# Reading an antibody interface on a dinitrogenase cofactor biosynthesis protein

The surface this antibody covers is made of a charged loop, a glycine-rich loop and two neighbouring helices. It belongs to a bacterial dinitrogenase iron-molybdenum cofactor biosynthesis domain-containing protein.

Target sequence: MKIFIAGKGKSLNEMVDDRFARCGYFVTYDTEKRDIVSFEENPYKEGTGGVGVKVANYIINNGFEAAIGPEPGPNSANILKEAGIKVYVFHGHIQDAVESFLKENEK

Starting antibody Fv: VH: EVQLQQSGTVLARPGASVKMSCEASGYTFTRYRMHWLKKRPGQGLEWIGTIDPRYDSISYNQRFKGKAKLTAVTSTSTAYMELSSLTNEDSAVYYCTRSRTENDDDGTMEYWGQGTTLTVSS VL: DIQMTQTTSSLSASLGDRVTISCRASQDIVNSLTWYQQKPDGTVKLLIYYANRLQSGVPSRFSGSGSGTDYSLTISNLEQEDVANYFCQQSLSEDLTFGGGTKLEIK

In silico complex, binder last:
């Protein structure tokens, strides 16, 4: 499955961002490959409007089944919930977020 | 309680500059974006620009580039707007507004200052 | 810029009436539409965001509808306190734009 991670930077050593929809990087993790497959700069992070909606739609339209990040704002949260996409709240390094997600979802 | 306290009424002459303030309280200033709006009598609101105080990043409406300059001072939780080269067209009420959400800003404006009236007269 | 049009500039109705205020965008704004109320004393409140979501503390007699380019605010069971200017705003584009407003008066 594909997992979205709201990252602050372009490596596993970087943190999960403290902003969900305005995170620095869209990080794609593939649980079957057990690897991060991309780091993409968030094109919406400096936007004036619609940021929460745009990022939630990005997650839905790109086939992500779950998300990891800080607590999302209400627009992102509501849209993702309606789409059945669970947000796992995590604070810390991206590598640790992946490990925590895998532990919780392998039981 | 969230409050945005704007500076008082300004009377100015054409060609002058004015700097008005928006003092924020009741929330963490750096977690929310601040918008500035212009309201002329008998006309709709115009968006001037938006400042993100955490990163000191600014987005301007193209029509106000060179006219307006947005700044923020995080130690006093105060946003500022400077208007330069004033003309009669700058006579308006100016609002500062805070975004509705911290991190999921959708461009909506939950809290509004009381407005600052600027009158430019010869 | 996305132009927002409220063709009705003023509206007069009786207490208890149901009124509908229209707002049209020059292009699809994907429900990124907000309704505001400005009272005669100048105070402004956010009523509806994301086209149809009621802001906390706003009476349920206010509702929003529409999609694409055409949006509406409906006020049911009009009360004297509803005397105000109502305007819409789009937040899909980077340049936020507003409708010209519809002033509501009670006969």
């Amino acid at each position: 499955m594909k997992i979205f991670i709201a990252g602050k930077g372009k490596s596993l050593n970087e943190m999960v961002d403290d902003r969900f929809a305005r995170c620095g990087y869209f990080v794609t993790y593939d649980t079957e490959k057990r690897d991060i497959v991309s780091f993409e700069e968030n094109p919406y992070k400096e936007g004036t409007g619609g940021v929460g909606v745009k990022v939630a739609n990005y997650i839905i339209n790109n086939g992500f089944e779950a998300a990891i990040g800080p607590e999302p704002g209400p627009n992102s949260a509501n849209i993702l919930k309606e789409a059945g996409i669970k947000v796992y709240v995590f604070h810390g390094h991206i590598q640790d977020a992946v490990e925590s997600f895998l532990k919780e979802n392998e039981k | 309680e969230v409050q945005l306290q704007q500076s008082g009424t300004v009377l100015a002459r054409p060609g002058a500059s004015v700097k008005m303030s928006c003092e924020a309280s009741g929330y963490t200033f750096t977690r929310y974006r601040m918008h500035w709006l212009k309201k002329r009598p008998g006309q709709g609101l115009e968006w001037i620009g938006t400042i993100d105080p955490r990163y000191d990043s600014i987005s301007y409406n193209q029509r106000f580039k060179g006219k307006a300059k947005l700044t923020a001072v995080t130690s006093t939780s105060t946003a500022y707007m400077e208007l330069s080269s004033l003309t009669n067209e700058d006579s308006a009420v100016y609002y500062c507004t805070r975004s509705r959400t911290e991190n999921d800003d959708d461009g909506t404006m939950e809290y509004w200052g009381q407005g600052t009236t600027l009158t430019v007269s010869s | 810029d996305i132009q927002m049009t409220q063709t009705t500039s003023s509206l007069s109705a009786s207490l208890g009436d149901r009124v509908t205020i229209s707002c049209r965008a020059s292009q699809d704004i994907v429900n990124s539409l907000t309704w505001y109320q400005q009272k005669p004393d100048g105070t402004v409140k956010l009523l509806i965001y994301y086209a149809n979501r009621l802001q906390s503390g706003v009476p349920s007699r206010f509702s929003g509808s529409g999609s694409g380019t055409d949006y509406s605010l409906t006020i049911s069971n009009l009360e004297q306190e509803d005397v105000a200017n109502y305007f819409c705003q789009q937040s899909l584009s980077e340049d936020l734009t507003f409708g010209g407003g519809t002033k509501l008066e009670i006969k």

All structures and binding changes here are computed predictions, not laboratory measurements. HC and LC mark the binder's heavy and light chains, and residues with neither label belong to the target. Numbering runs sequentially along each chain rather than following an antibody scheme. Each candidate is built on, and compared with, the best design so far: the incumbent.

## The third CDR loops and the glycine-rich stretch

The first candidate combines HC p.Asp104Asn and HC p.Asp106Thr. HC Asp104 lies against Gly52 and Gly73 and hydrogen-bonds to Ser76, while HC Asp106 bonds to Asn75 and the Gly50 backbone. For this variant, the interface is predicted to bind worse. No reliable pose emerges. Losing two negative charges may matter, but the edits cannot be separated.

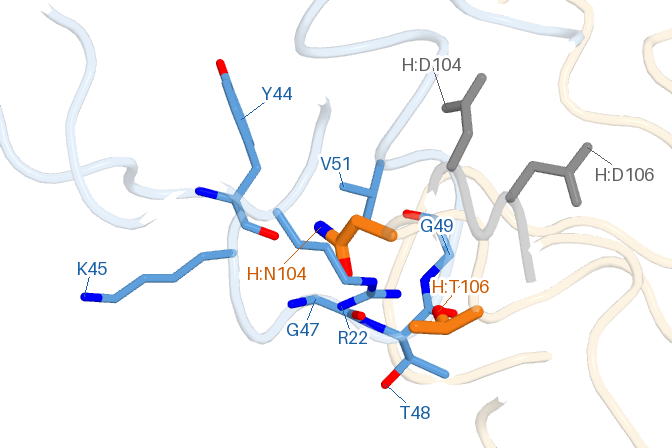
HC p.Asp104Asn and HC p.Asp106Thr are overlaid on the earlier pose, with old side chains gray, new ones orange, and target residues including Arg22 and Thr48 blue. Here and below, any dashes link polar atoms that lie close in one sampled model; the text counts only contacts that most of the models share.

HC p.Gly107Glu adds a side chain where glycine grazes Thr48, Gly49 and Gly50. The predicted outcome for engagement is essentially no change, so the incumbent stays. The glutamate forms a salt bridge with Arg22 and bonds to the Gly50 backbone, but lost packing elsewhere, including LC Leu96 on Thr48, may offset these gains.

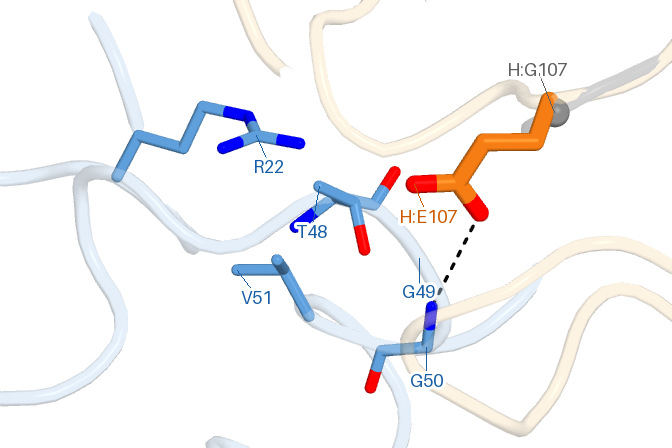
HC p.Gly107Glu appears near Arg22, Gly49 and Gly50, with the old binder overlaid on the new pose.

LC p.Leu92Asn alters a residue whose backbone bonds to Lys54. The variant behaves as a compromised binder in the prediction. Its placement is uncertain, and a backbone contact alone does not explain the preference for leucine.

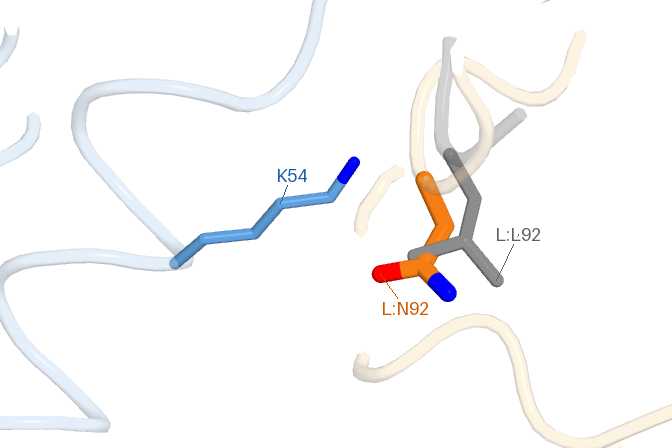
LC p.Leu92Asn is shown with target Lys54.

HC p.Asp104Asn returns with LC p.Ser91Ala. The aspartate meets Gly52, Gly73 and Ser76; the serine rests on Gly49 and pairs backbones with Gly50. Against the incumbent, predicted binding is weaker. No dependable pose results. The recurrence casts suspicion on neutralizing HC Asp104, though neither candidate isolates that edit.

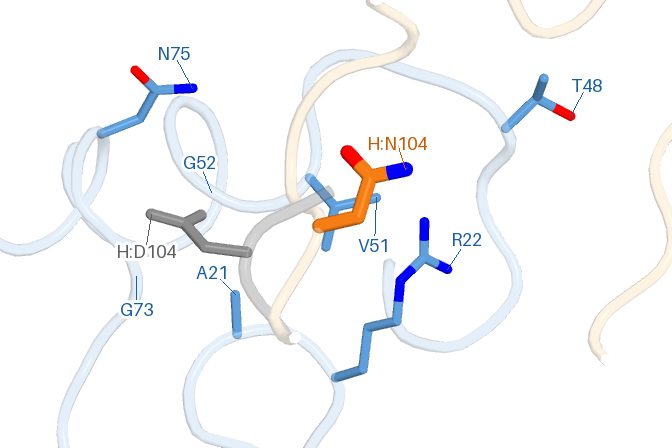
HC p.Asp104Asn is overlaid on the earlier pose near Gly52, Gly73 and Asn75.

LC p.Glu94Ile replaces a glutamate that hydrogen-bonds to the Thr48 backbone. The variant's predicted affinity appears far lower than the incumbent's. The complex is too uncertain to read, but isoleucine's hydrocarbon side chain cannot supply that bond, a plausible cost.

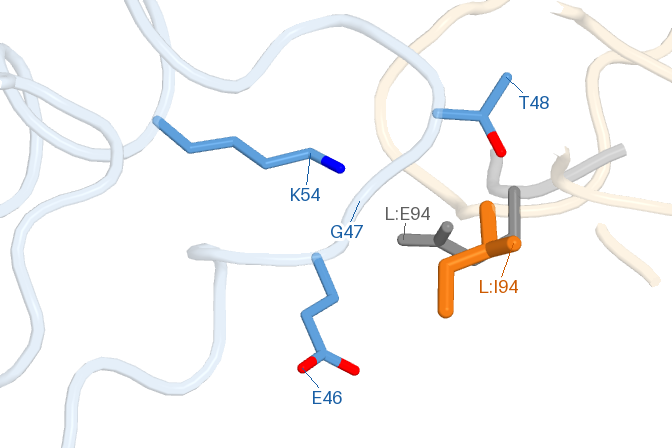
LC p.Glu94Ile is shown with Gly47, Thr48 and Lys54.

## Around Arg19, Arg22 and Thr48

HC p.Tyr55Leu comes with HC p.Asp104Lys. The tyrosine lies against Arg19 and hydrogen-bonds to it, while the aspartate bonds to Ser76. This binder is predicted to be a far weaker hit than the incumbent. It has no trustworthy pose. Losing the tyrosine and reversing a charge near the target's arginines could each contribute.

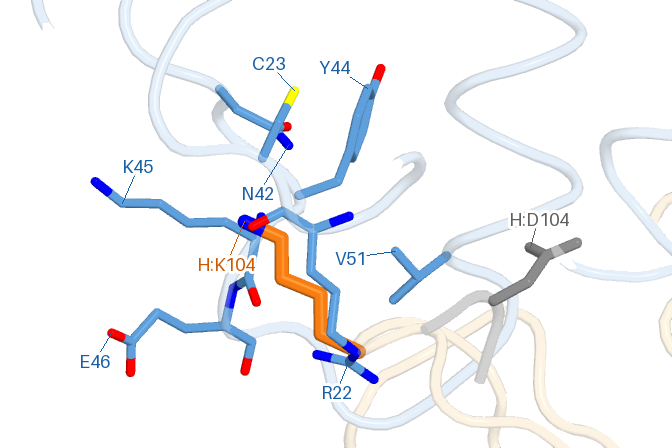
HC p.Asp104Lys is overlaid on the earlier pose near Arg22, Lys45 and Glu46.

The next candidate pairs HC p.Tyr55Val, at the Arg19 contact, with LC p.Leu96Tyr, where leucine rests against Thr48. For this variant, the modelled interface binds far worse. Its contacts cannot be assigned. Valine may be too short to replace the ring, or the new tyrosine may crowd Thr48.

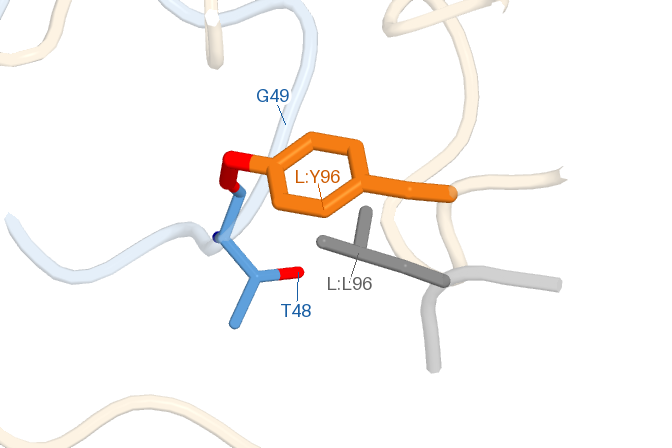
LC p.Leu96Tyr is shown with Thr48 and Gly49.

HC p.Arg33Trp replaces an arginine that bonds to the Gly47 backbone and lies against the similarly charged Arg22. The predicted outcome for engagement is a large loss. No clear binding arrangement remains. The arginine's reach and hydrogen bond probably outweigh any repulsion, and a rigid indole may not fit.

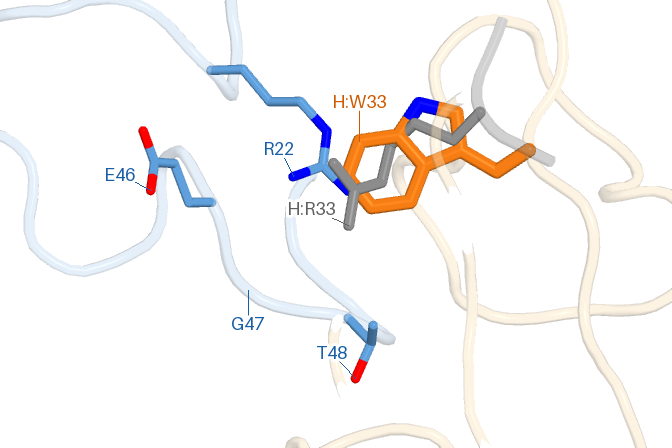
HC p.Arg33Trp is shown with Arg22, Gly47 and Thr48.

HC p.Tyr55Gln and HC p.Asp104Lys revisit the contacts with Arg19 and with Gly52, Gly73 and Ser76. The variant behaves as a severely compromised binder in the model. Its pose is unresolved. A polar replacement for HC Tyr55 thus does not rescue the lysine-bearing design, although either edit could be responsible.

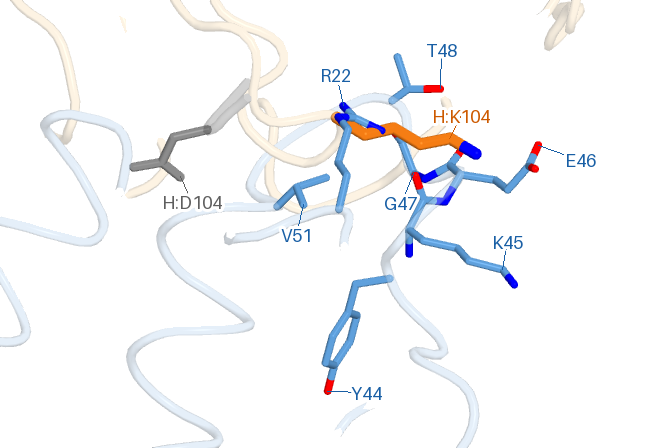
HC p.Asp104Lys is overlaid on the earlier pose near Arg22, Glu46 and Thr48.

## Beside Asn75 and Gly49

LC p.Tyr49Glu changes a framework tyrosine that only brushes Asn75. Against the incumbent, predicted binding is stronger, and the edit is carried forward. The glutamate makes no consistent target contact, so the contacts leave this gain unexplained.

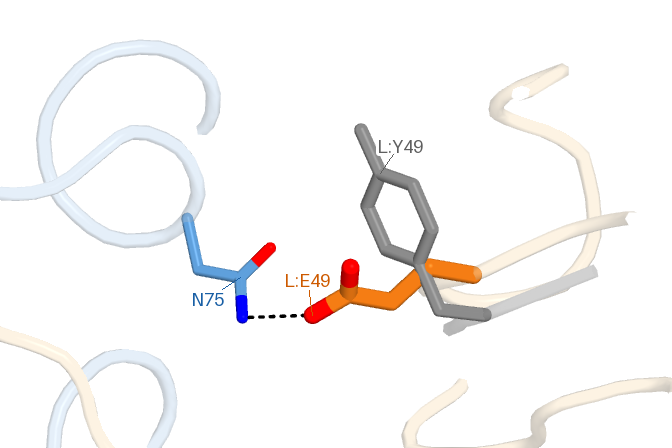
LC p.Tyr49Glu is shown with Asn75.

HC p.Gly107Ala adds a methyl group where glycine just reaches Thr48. Predicted affinity appears higher, and this candidate becomes the incumbent. Alanine only skims Thr48 and Gly49, but HC Asp105 gains a backbone bond with Gly50. Because alanine allows fewer conformations than glycine, it may steady the loop without the bulk and charge of the earlier glutamate.

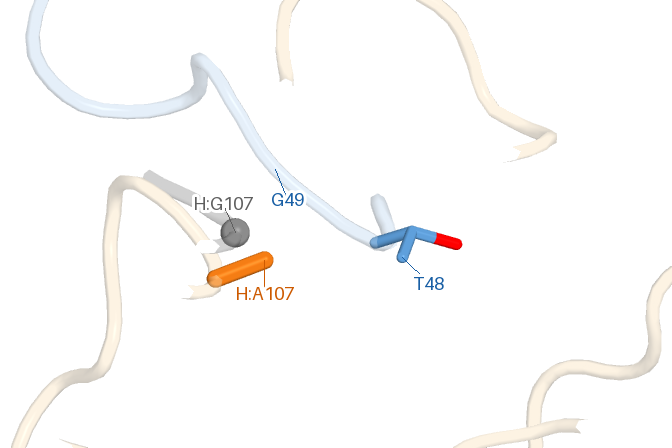
HC p.Gly107Ala is shown with Thr48 and Gly49.

## CDR-H3 and its light-chain neighbours

HC p.Asp105Pro is paired with LC p.Glu94Ser. The aspartate forms a salt bridge with Arg22 and backbone bonds with Gly50 and Val51; the glutamate now touches Gly47, bonds to Thr48 and pairs with Lys54. This binder is predicted to be a weaker hit. Proline retains the backbone contacts and serine keeps a backbone bond to Thr48, but both salt bridges disappear. Either loss could explain the decline.

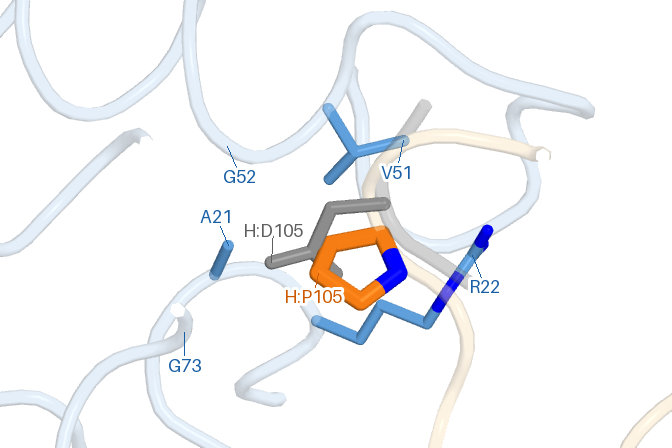
HC p.Asp105Pro is shown with Arg22, Val51 and Gly52.

HC p.Glu102Lys reverses the charge of a residue with no persistent target contact. For this variant, the interface is predicted to bind worse. Lysine finds no partner either, while HC Asn103 and HC Asp105 lose bonds to Arg22. The effect is probably indirect, through the loop's shape.

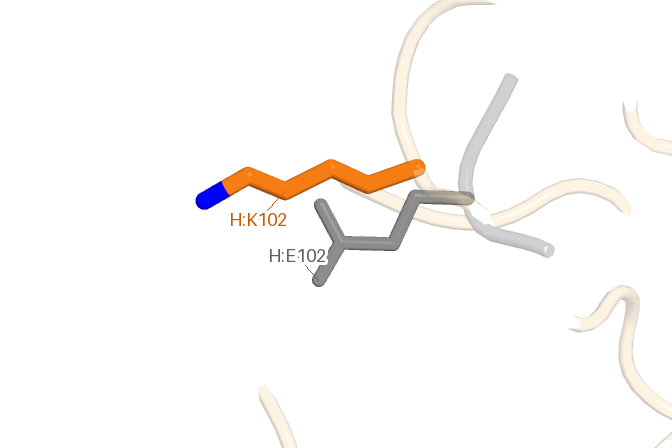
HC p.Glu102Lys is shown with no target residue near enough to draw.

LC p.Leu96Thr shortens the side chain resting against Thr48. The computed outcome for engagement is a loss. Threonine has no lasting target contact, and despite gains elsewhere, CDR-H3 loses bonds to Arg22. Leucine's nonpolar bulk may help seat the target across both chains.

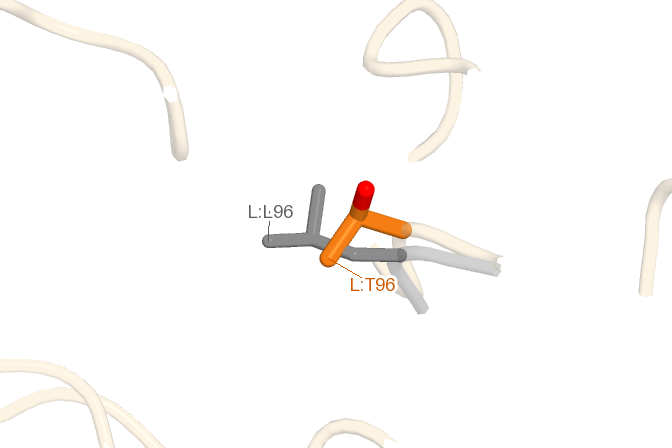
LC p.Leu96Thr appears with the old binder overlaid on the new pose and no target residue within drawing range.

HC p.Glu102Lys now accompanies HC p.Asp106Ala. The glutamate has no regular partner, whereas the aspartate touches and hydrogen-bonds to Asn75. The variant behaves as an improved binder in the prediction, and both edits are kept.

The pose shifts. HC Lys102 forms a salt bridge with Asp18 and bonds through its backbone to Arg19, HC Asp52 pairs with Arg19, and HC Ala106 merely grazes Pro74. HC Asp105 gives up its bonds to Arg22, Gly50 and Val51. Since the lysine alone is unfavorable, trimming HC Asp106 probably permits an arrangement in which it becomes useful. The alanine is untested alone.

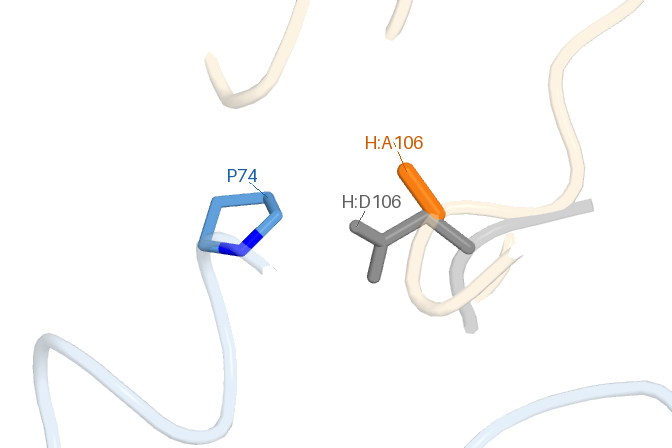
HC p.Asp106Ala appears near Pro74, with the old binder overlaid on the new pose.

HC p.Asp105Phe comes with LC p.Ser91Arg. The aspartate now nestles against Gly73 and Pro74 and bonds to Asn75 and Ser76, while the serine pairs backbones with Gly50. Against the incumbent, predicted binding is far weaker. No convincing pose is found. Both edits add bulk at close contacts, so crowding is plausible, as is the loss of aspartate's hydrogen bonds.

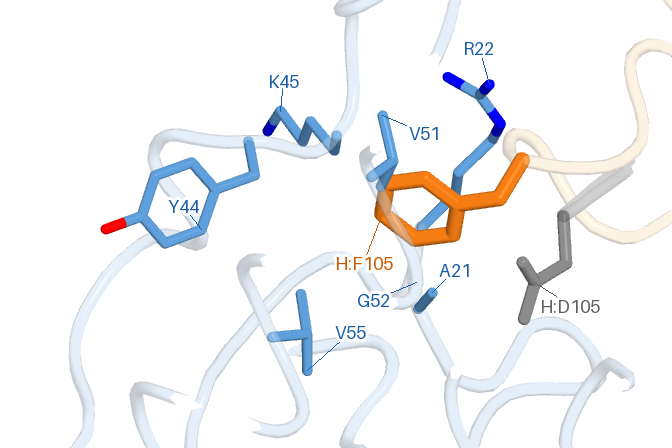
HC p.Asp105Phe is overlaid on the earlier pose near Arg22, Val51 and Gly52.

## CDR-H1 and CDR-H2 at the charged loop

HC p.Arg31Asp is combined with LC p.Asp95Thr. The arginine's backbone bonds to Arg19, and LC Asp95 has no stable target contact. Predicted affinity appears higher, and both edits enter the incumbent. HC Asp31 keeps the backbone bond, LC Thr95 finds no partner, and neighbouring LC Glu94 gains a backbone bond to Thr48. Less positive charge near Arg19 might help, but HC Asp31 also approaches the negative Asp18, and neither edit can claim the gain alone.

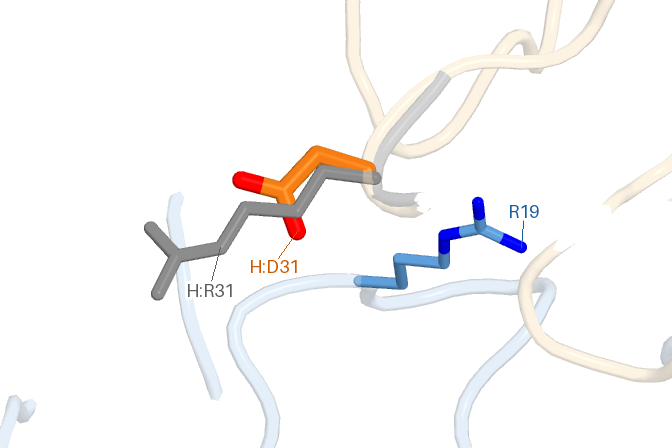
HC p.Arg31Asp is shown with Arg19.

HC p.Tyr55His changes a ring that now lies against Lys45 and Glu46 and bonds to the backbones of Arg22 and Gly24. This binder is predicted to be a weaker hit. Histidine only brushes Arg19 and Glu46, and the salt bridges from HC Arg54 to Asp17 and HC Lys102 to Asp18 vanish. The smaller ring probably cannot match the reach of tyrosine's hydroxyl.

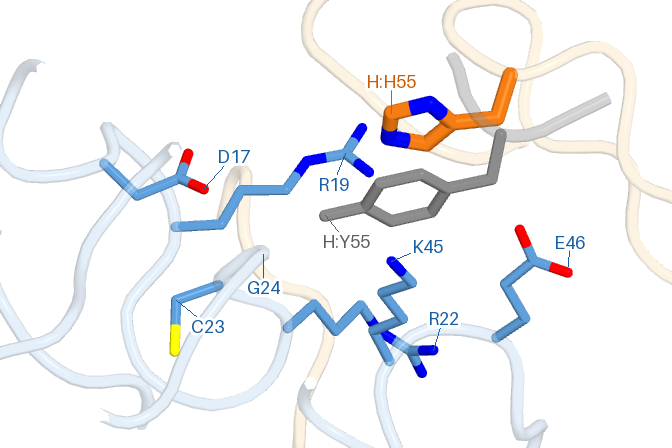
HC p.Tyr55His is shown with Arg19, Arg22, Gly24, Lys45 and Glu46.

## The whole interface

The best design carries HC p.Arg31Asp, HC p.Glu102Lys, HC p.Asp106Ala, HC p.Gly107Ala, LC p.Tyr49Glu and LC p.Asp95Thr. It is predicted to bind far better than the starting antibody, with a confidently modelled interface.

Final sequence: VH: EVQLQQSGTVLARPGASVKMSCEASGYTFTDYRMHWLKKRPGQGLEWIGTIDPRYDSISYNQRFKGKAKLTAVTSTSTAYMELSSLTNEDSAVYYCTRSRTKNDDAATMEYWGQGTTLTVSS VL: DIQMTQTTSSLSASLGDRVTISCRASQDIVNSLTWYQQKPDGTVKLLIEYANRLQSGVPSRFSGSGSGTDYSLTISNLEQEDVANYFCQQSLSETLTFGGGTKLEIK

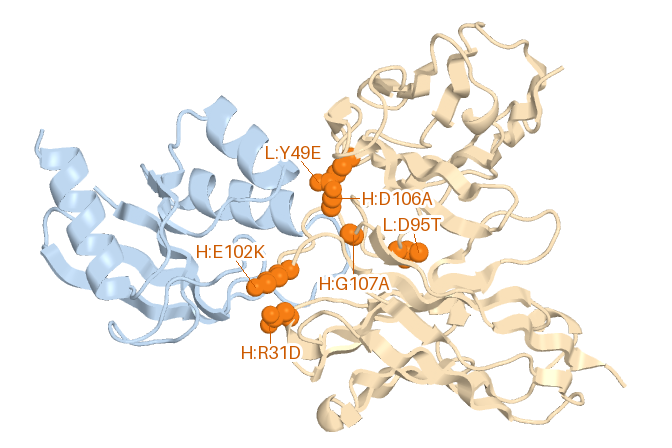
The final complex shows the target in pale blue, the binder in pale orange and the changed side chains as orange spheres.

At the target's charged loop, the predictions favor a mix of complementary charges: HC Asp52 against Arg19, HC Arg54 against Asp17 and Asp18, and HC Lys102 against Asp18, this last in company with the small HC Ala106. HC Asn103 bonds along that loop's backbone. Long hydrogen-bonding side chains are favored at HC Arg33 and HC Tyr55.

The glycine-rich loop and helices appear to want a close, largely polar fit. HC Asp105 bonds to the backbones of Gly52, Asn75 and Ser76, and LC Tyr50 covers Pro74, Asn75 and Asn78. LC Ser91 through LC Ser93 pair backbones with Gly49 and Gly50, acidic LC Glu94 engages Thr48 and Lys54, and nonpolar LC Leu96 supports Thr48. HC Ala107 and LC Glu49 are favored despite little direct contact.

The predictions argue against tryptophan at HC 33, a shorter ring at HC 55, isoleucine at LC 94, and small polar replacements for LC Leu92 or LC Leu96. Removing the acid at HC 104 or HC 105, or adding bulk at LC 91, also looks unfavorable, though that evidence comes only from paired edits.